# Antibody substitutions against a DUF4345 domain-containing protein

The target is a DUF4345 domain-containing protein from Actinomycetes, possibly one domain of a longer chain. Its site combines an arginine-rich C-terminal tail with nearby helix and loop residues.

Target sequence: MTSNERALVATLAALGALPVASGLRGIMAGPSAVPGGSTANASVDSEYRFVNTFWLAAGMGLWWSLLAPAERATTTRSVLALAGAGGVPRLLSWRSTGRPHPVFQAATVLELVGMPATLAWHNSVFPVGGRRLRSR

Starting antibody Fv, heavy and light chains: VH: EVQLVESGGGLVQPGGSLRLSCAASGFTFSFYNMNWVRQAPGKGLEWVGQIESKFNSYTTHYAESVKGRFTISRDDSKNSLYLQMNSLKTEDTAVYYCARVSYTDYSLEYWGQGTTVTVSS VL: DIVMTQTPLSLSVTPGQPASISCKSSQSLLDSDGDNGLNWVLQKPGQSPQRLIYEASNRASGVPDRFSGSGSGTDFTLKISRVEAEDVGVYYCMQYYANPTFGQGTKLEIK

A model of the two together, with the target as the first chain:
Amino acid sequence: MTSNERALVATLAALGALPVASGLRGIMAGPSAVPGGSTANASVDSEYRFVNTFWLAAGMGLWWSLLAPAERATTTRSVLALAGAGGVPRLLSWRSTGRPHPVFQAATVLELVGMPATLAWHNSVFPVGGRRLRSR
Amino acid sequence: EVQLVESGGGLVQPGGSLRLSCAASGFTFSFYNMNWVRQAPGKGLEWVGQIESKFNSYTTHYAESVKGRFTISRDDSKNSLYLQMNSLKTEDTAVYYCARVSYTDYSLEYWGQGTTVTVSS
Amino acid sequence: DIVMTQTPLSLSVTPGQPASISCKSSQSLLDSDGDNGLNWVLQKPGQSPQRLIYEASNRASGVPDRFSGSGSGTDFTLKISRVEAEDVGVYYCMQYYANPTFGQGTKLEIK
């Protein structure tokens, strides 16, 4: 692998740790362990733990895709796109309920700016259909 | 472990036909462009042609020296690459290699062991 | 077709000494991304070719660091810092900017 490929794969592996760690914590500890969080009623607690199962799976899916980065590039792109799209609901929450804990402000920036930037970088290294000849 | 194994070489007379096969294993064959490269006895390497992956609609490309006479095909379900050689000439005598094209840079990253084609009267 | 010209065509080197092989293309191999479509390939005696260097300067996996590639545009060089007995064979440059073409090959021998 080139140094650019190694840097991208390392960055994606590190990014995967976020949904794996936060997904697992959300499943095991529920919303009361969230930074700036408080006790939620039983319905919200139940829903929060359920949704984090999917977030954990997304992080694990990202790591799985890195075992064959070229061949599993579609999975990588899908996880990054999903994470980026998640920034929009965070803005809706910010508008509706006010400014969240700084961790979730950072998450919003990562999702709305960082994920599109990472997708552009990923596409430059692993384009759909592979690298093409420059001239035909 | 990536493996490419060519077969189907042999002796054939000028004007004859021969079909070469390349069996691929250890990777997802359908994702990769594949090349044929040949080497005449005591000579250098010469590119013969390419077939692109399913993502590029299996498009084929040929060196001018073989265009119209050779046809490259693939069967992704059998992990196999083929070279149909028609109207063979003595100058087609060579060892024929299949090679996997790198997904990220288009270099030839893995090569088979080769199969020998001899065109002689 | 892009013509690839190698010099020298034959090279005899004392073990432990450096070696250098030149490859020149009839047109630039530099693309808009800043990458050069140039590959170095080694064919050891009795073996099939193997990739050494891709994109002019990147070593393939398992290639010793005594091999290095340099150059851009039309002029490229493969260097071996200390030649070993196992390095004997024929070295080809190959362009993949367009439909691939190979240099004539450089035969490396040990004195």

Numbering is sequential along each chain, not by an antibody scheme. All structures and binding changes are computed from predicted interfaces, not measured. Each mutant is compared with the baseline, the best design so far.

## 1. Heavy p.Tyr106Asp

This CDR-H3 substitution is predicted to destabilize the complex severely. Tyrosine lies against target Arg131, Arg132 and Leu133 and hydrogen-bonds to Arg136. The mutant cannot be placed reliably, so aspartate appears unsuitable here despite the surrounding positive charge.

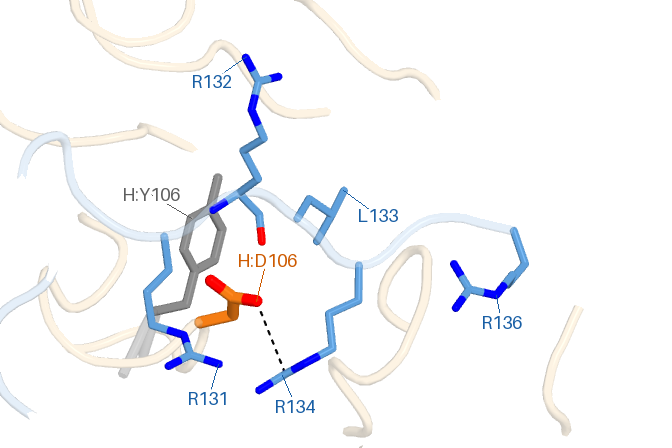
Heavy p.Tyr106Asp near target Arg131, Arg132 and Leu133, with the old side chain gray, the new one orange and target residues blue. In every panel, a dashed line is a polar contact in that particular model; the text follows the consensus of the predictions, so the two can differ.

## 2. Light p.Ala98Glu and p.Asn99Asp

These CDR-L3 substitutions score far below the baseline. Alanine rests on target Ser135, and asparagine hydrogen-bonds to target Arg136. Acids might seem to complement the tail, but no dependable binding mode emerges, and their individual effects are unresolved.

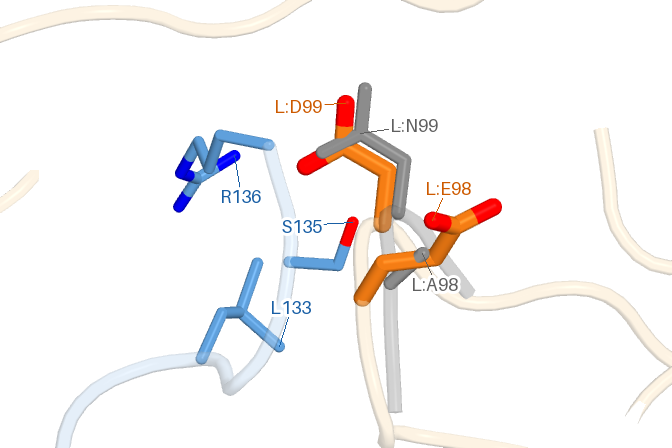
Light p.Ala98Glu and p.Asn99Asp overlaid on the baseline pose, near target Leu133, Ser135 and Arg136.

## 3. Heavy p.Ser53Gly and p.Tyr103His

The pair is expected to reduce affinity sharply. Heavy Ser53 only grazes target Gly129, whereas heavy Tyr103 packs against target Ala70, Gly129 and Gly130 and hydrogen-bonds along the tail backbone. Disrupting that network is a plausible cause, although the mutant's placement is uncertain and glycine could also loosen CDR-H2.

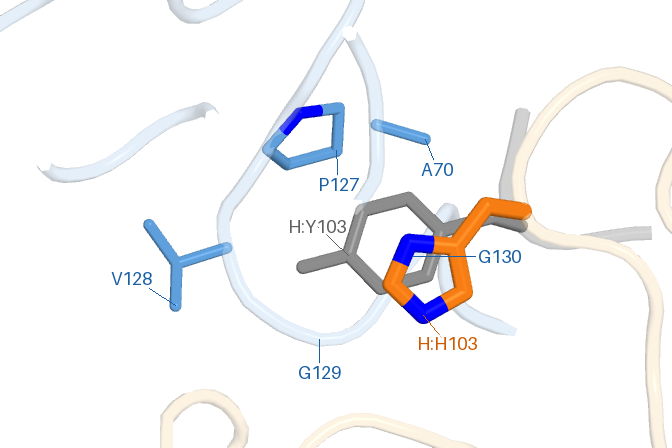
Heavy p.Tyr103His beside target Ala70, Pro127, Gly129 and Gly130.

## 4. Light p.Asp31Glu

Lengthening this CDR-L1 acid is predicted to be deleterious. Aspartate forms salt bridges with target Arg131 and Arg134. Glutamate preserves the charge, suggesting that reach matters, but its contacts cannot be assigned with confidence.

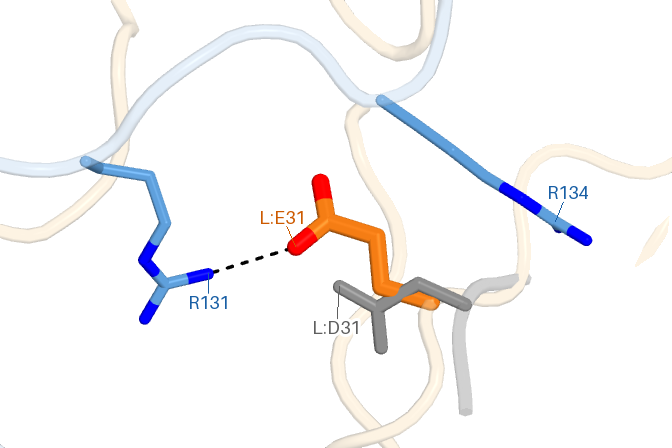
Light p.Asp31Glu with target Arg131 and Arg134.

## 5. Heavy p.Phe55Leu and light p.Tyr54Phe

Together these substitutions are predicted to stabilize the complex, and both enter the baseline. Heavy Leu55 keeps phenylalanine's contact with target Gly129. Light Phe54, in the framework, stays against target Thr2 but lacks the hydroxyl that bonded to its backbone. Heavy Asp105 gains a backbone hydrogen bond to target Arg134. Leucine may fit the tail more easily, though this mutant cannot apportion credit.

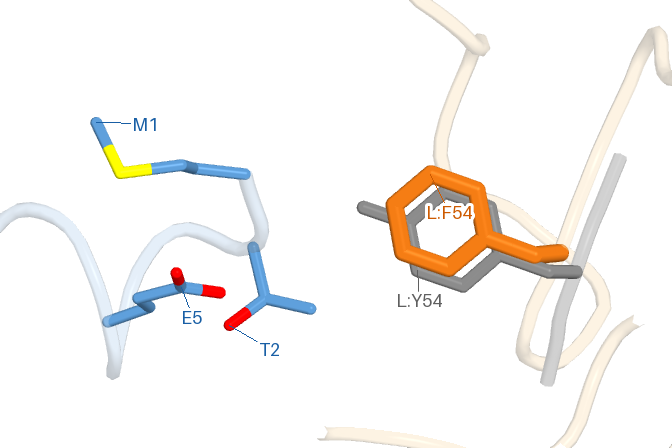
Light p.Tyr54Phe near target Met1, Thr2 and Glu5.

## 6. Heavy p.Phe31Val

This CDR-H1 substitution scores above the baseline and is carried forward. Valine, like phenylalanine, packs against target Glu71. Heavy Thr28 adds packing and a backbone hydrogen bond there, and heavy Asn33 bonds to the target Arg131 backbone. Hydrogen bonds from heavy Gln50, Asn56 and Asp105 to tail arginines disappear. The smaller side chain may let the loop settle closer, outweighing those losses.

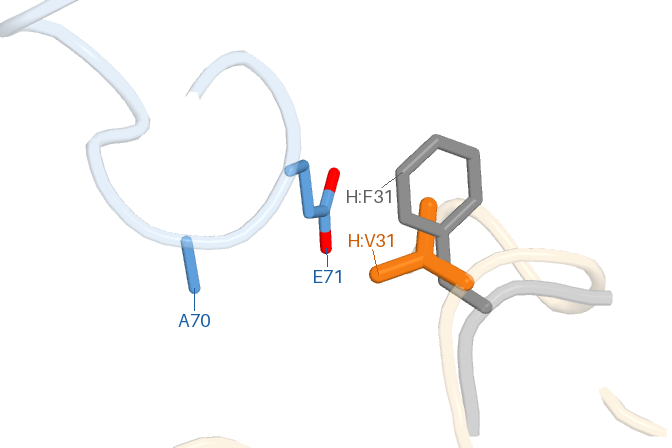
Heavy p.Phe31Val beside target Ala70 and Glu71.

## 7. Heavy p.Glu52Trp and light p.Ser32Trp

The double tryptophan mutant is predicted to be strongly deleterious. In the baseline, heavy Glu52 forms a salt bridge with target Arg132, while light Ser32 has no persistent partner. No reliable arrangement is found for the mutant. Lost charge pairing or added bulk at either position could be responsible.

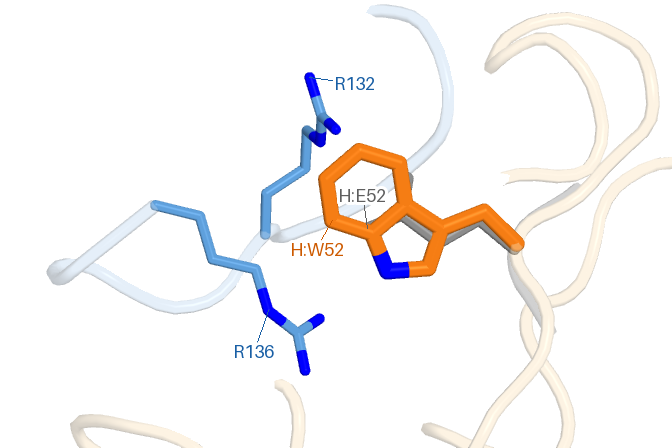
Heavy p.Glu52Trp overlaid on the baseline pose, near target Arg132 and Arg136.

## 8. Heavy p.Tyr106Gly

Removing this side chain is expected to enhance affinity, and glycine joins the baseline. Packing against target Arg131, Arg132 and Leu133 shrinks to a glancing contact with Arg131, while light Tyr97 gains a backbone-to-backbone hydrogen bond with target Arg134. Extra room or flexibility may help the tail lie along CDR-L3. Aspartate's earlier result therefore probably reflects its own charge or shape more than the missing ring.

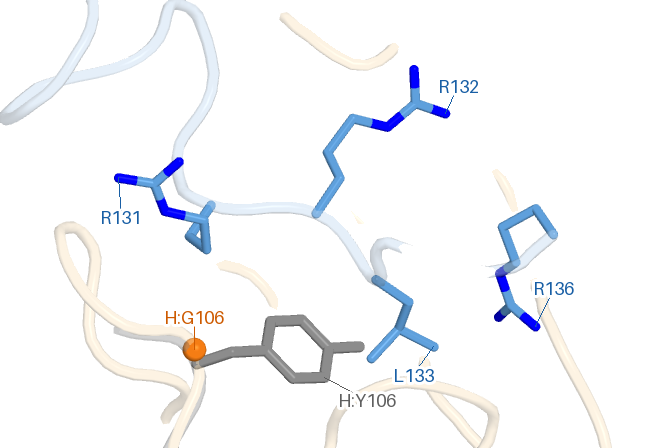
Heavy p.Tyr106Gly with target Arg131, Arg132, Leu133 and Arg136.

## 9. Heavy p.Gly106Tyr and light p.Asn99Leu

This combination scores below the baseline. Tyrosine recovers its packing and bonds to the target Arg132 backbone, but light Tyr97 loses its backbone bond to target Arg134. Light Leu99, like asparagine, only skims the tail. The result fits a preference for heavy Gly106, although leucine may contribute.

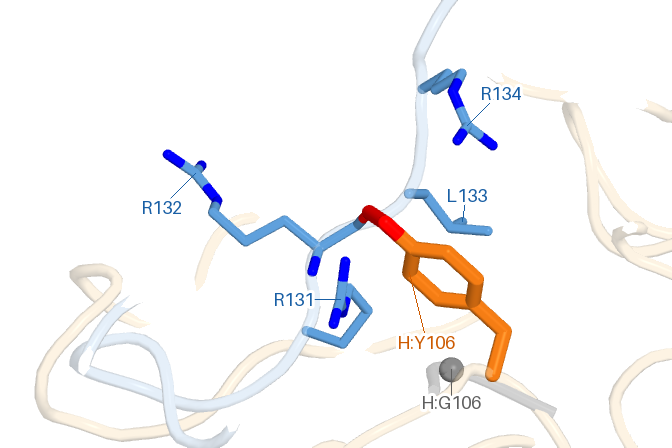
Heavy p.Gly106Tyr alongside target Arg131 through Arg134.

## 10. Heavy p.Asn33Asp

An acid at this CDR-H1 position is predicted to be neutral and is not retained. A hydrogen bond to the target Arg131 backbone gives way to a salt bridge with Arg132, and heavy Glu52 and light Asp31 gain salt bridges too. Heavy Ser53 and Thr104 lose hydrogen bonds, and heavy Leu55 leaves target Val128. The gains and losses apparently cancel.

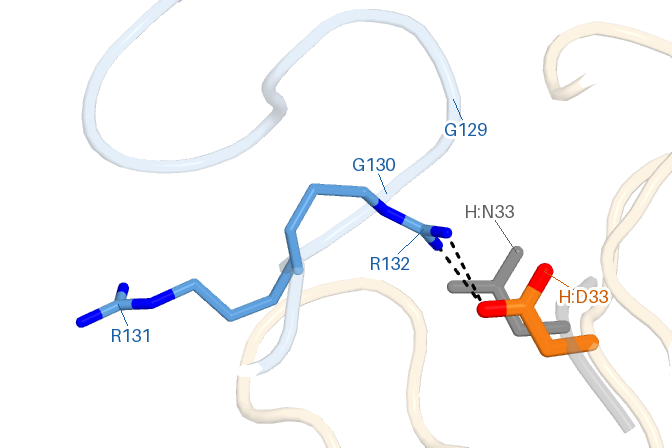
Heavy p.Asn33Asp near target Gly129 through Arg132.

## 11. Heavy p.Tyr103Gln

Glutamine here is expected to reduce affinity greatly. It keeps the backbone pairing with target Arg131 and packing against Ala70 and Gly130, and adds a bond to the Ala70 backbone. However, tyrosine's packing against target Phe126, Pro127 and Gly129 is lost, along with its hydrogen bonds to Pro127 and Gly129. The broad, hydroxyl-bearing ring seems to hold this stretch of tail in place.

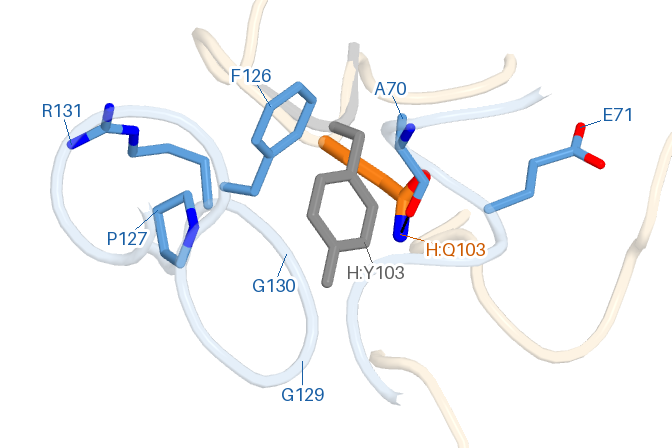
Heavy p.Tyr103Gln among target Ala70, Phe126, Pro127, Gly129 and Arg131.

## 12. Heavy p.Asn56Tyr

This CDR-H2 mutant scores far below the baseline. Packing against target Gly129 and Arg132 persists, but hydrogen bonding shifts from the Gly129 backbone to Val128 and Gly130. Heavy Ser53, Leu55 and Tyr103 all lose tail contacts. The ring may displace the tail, at a cost that a new salt bridge between light Glu55 and target Arg134 does not offset.

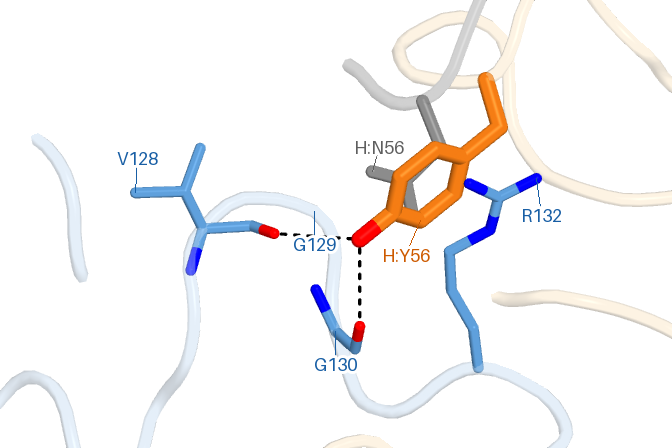
Heavy p.Asn56Tyr with target Val128, Gly129, Gly130 and Arg132.

## 13. Light p.Ala98His

Histidine scores about level with the baseline, so alanine stays. Faint contacts with target Leu133 and Ser135 are replaced by packing against Arg134 and Arg136. Light Tyr97 loses its backbone bond to target Arg134, which may erase any benefit.

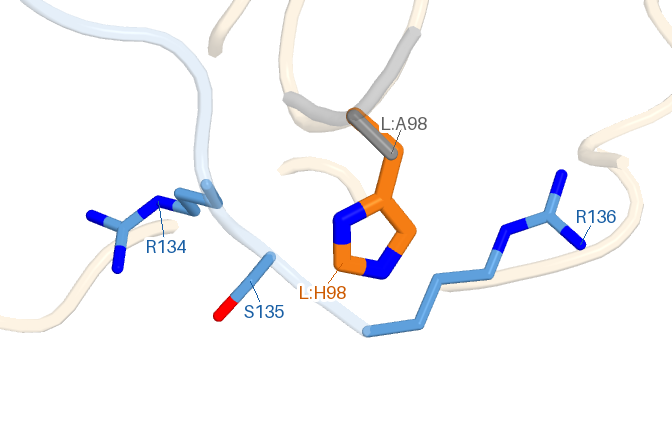
Light p.Ala98His beside target Arg134, Ser135 and Arg136.

## 14. Light p.Asn58Gln

This CDR-L2 substitution is expected to leave affinity essentially unchanged and is not adopted. The longer amide packs against target Thr2, which asparagine hardly reaches. Extra contact at the target's N-terminus seems to add little.

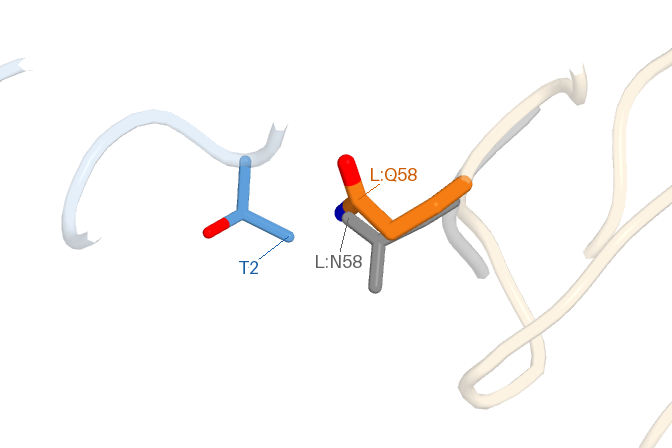
Light p.Asn58Gln next to target Thr2.

## 15. Heavy p.Val31Tyr and light p.Tyr97Phe

These substitutions are predicted to destabilize the complex severely. Heavy Val31 rests on target Glu71, while light Tyr97 packs against target Arg134 and Ser135 and pairs with their backbone. The mutant has no trustworthy pose. Renewed bulk at heavy position 31 is a plausible liability, given valine's advantage over phenylalanine, but the missing light-chain hydroxyl could also matter.

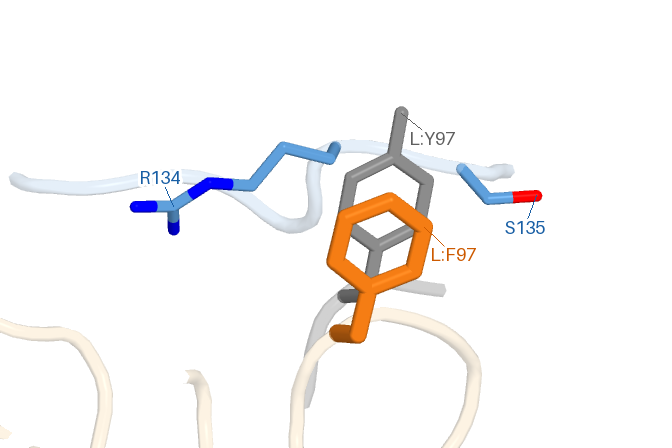
Light p.Tyr97Phe with target Arg134 and Ser135.

## 16. Light p.Phe54Tyr

Restoring tyrosine is predicted to be neutral, and phenylalanine remains. Packing against target Thr2 fades to marginal contact with Met1 and Thr2. This tolerance suggests that heavy Leu55 drove the gain in mutant 5, although the baseline has since changed.

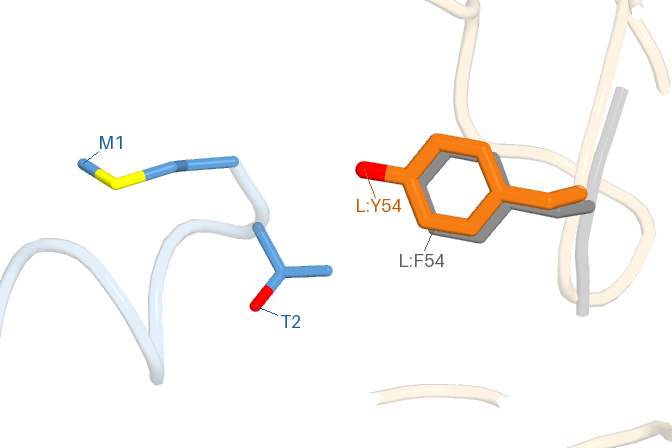
Light p.Phe54Tyr near target Met1 and Thr2.

## 17. Heavy p.Asn56Tyr and light p.Phe54Tyr

A large reduction in affinity is expected for this pair. Heavy Tyr56 again trades the hydrogen bond to target Gly129 for bonds to Val128 and Gly130, and light Tyr54 only brushes the target's N-terminus. The corresponding single mutants point to heavy Tyr56 as the cause.

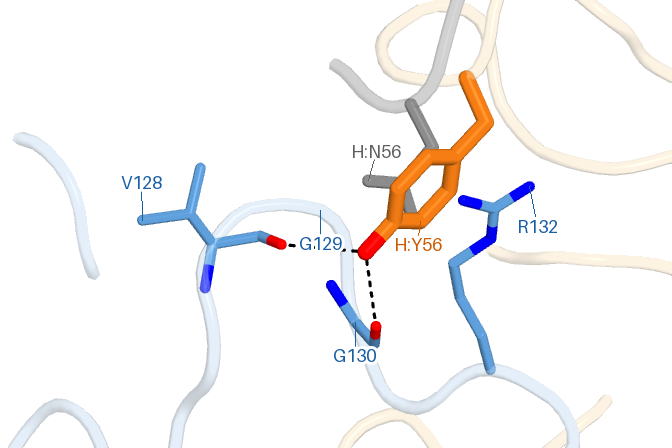
Heavy p.Asn56Tyr beside target Val128, Gly129, Gly130 and Arg132.

## The best design and what the target favors

Mutant 8 is the best overall and scores far above the start. It carries heavy p.Phe31Val, p.Phe55Leu and p.Tyr106Gly with light p.Tyr54Phe.

Final sequence: VH: EVQLVESGGGLVQPGGSLRLSCAASGFTFSVYNMNWVRQAPGKGLEWVGQIESKLNSYTTHYAESVKGRFTISRDDSKNSLYLQMNSLKTEDTAVYYCARVSYTDGSLEYWGQGTTVTVSS VL: DIVMTQTPLSLSVTPGQPASISCKSSQSLLDSDGDNGLNWVLQKPGQSPQRLIFEASNRASGVPDRFSGSGSGTDFTLKISRVEAEDVGVYYCMQYYANPTFGQGTKLEIK

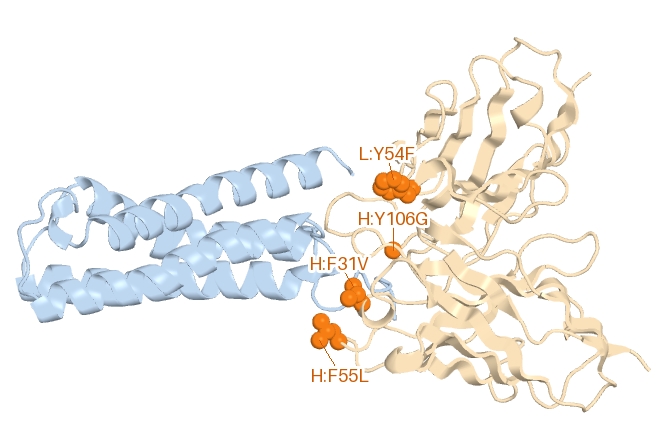
The whole final complex, with the target pale blue, the binder pale orange and side chains that differ from the start as orange spheres.

The predictions favor a binder that follows the backbone of the target's tail. Heavy Tyr103 supplies a ring and hydroxyl around target Phe126 to Gly130, heavy Asn56 offers a compact amide at Gly129, and light Tyr97 pairs with the backbone of Arg134 and Ser135. Acids at heavy Glu52 and light Asp31 meet target Arg132 and Arg134, with the shorter acid preferred at the light position. Heavy Thr28 and Tyr32 hydrogen-bond to target Glu71.

Around these anchors, the predictions favor smaller residues: heavy Val31, Gly106 and probably Leu55. Light positions 54, 58 and 98 tolerate the single substitutions tried. The changes to avoid are replacing heavy Tyr103, putting tyrosine at heavy position 56 or aspartate at heavy position 106, and adding acids simply because the tail is basic.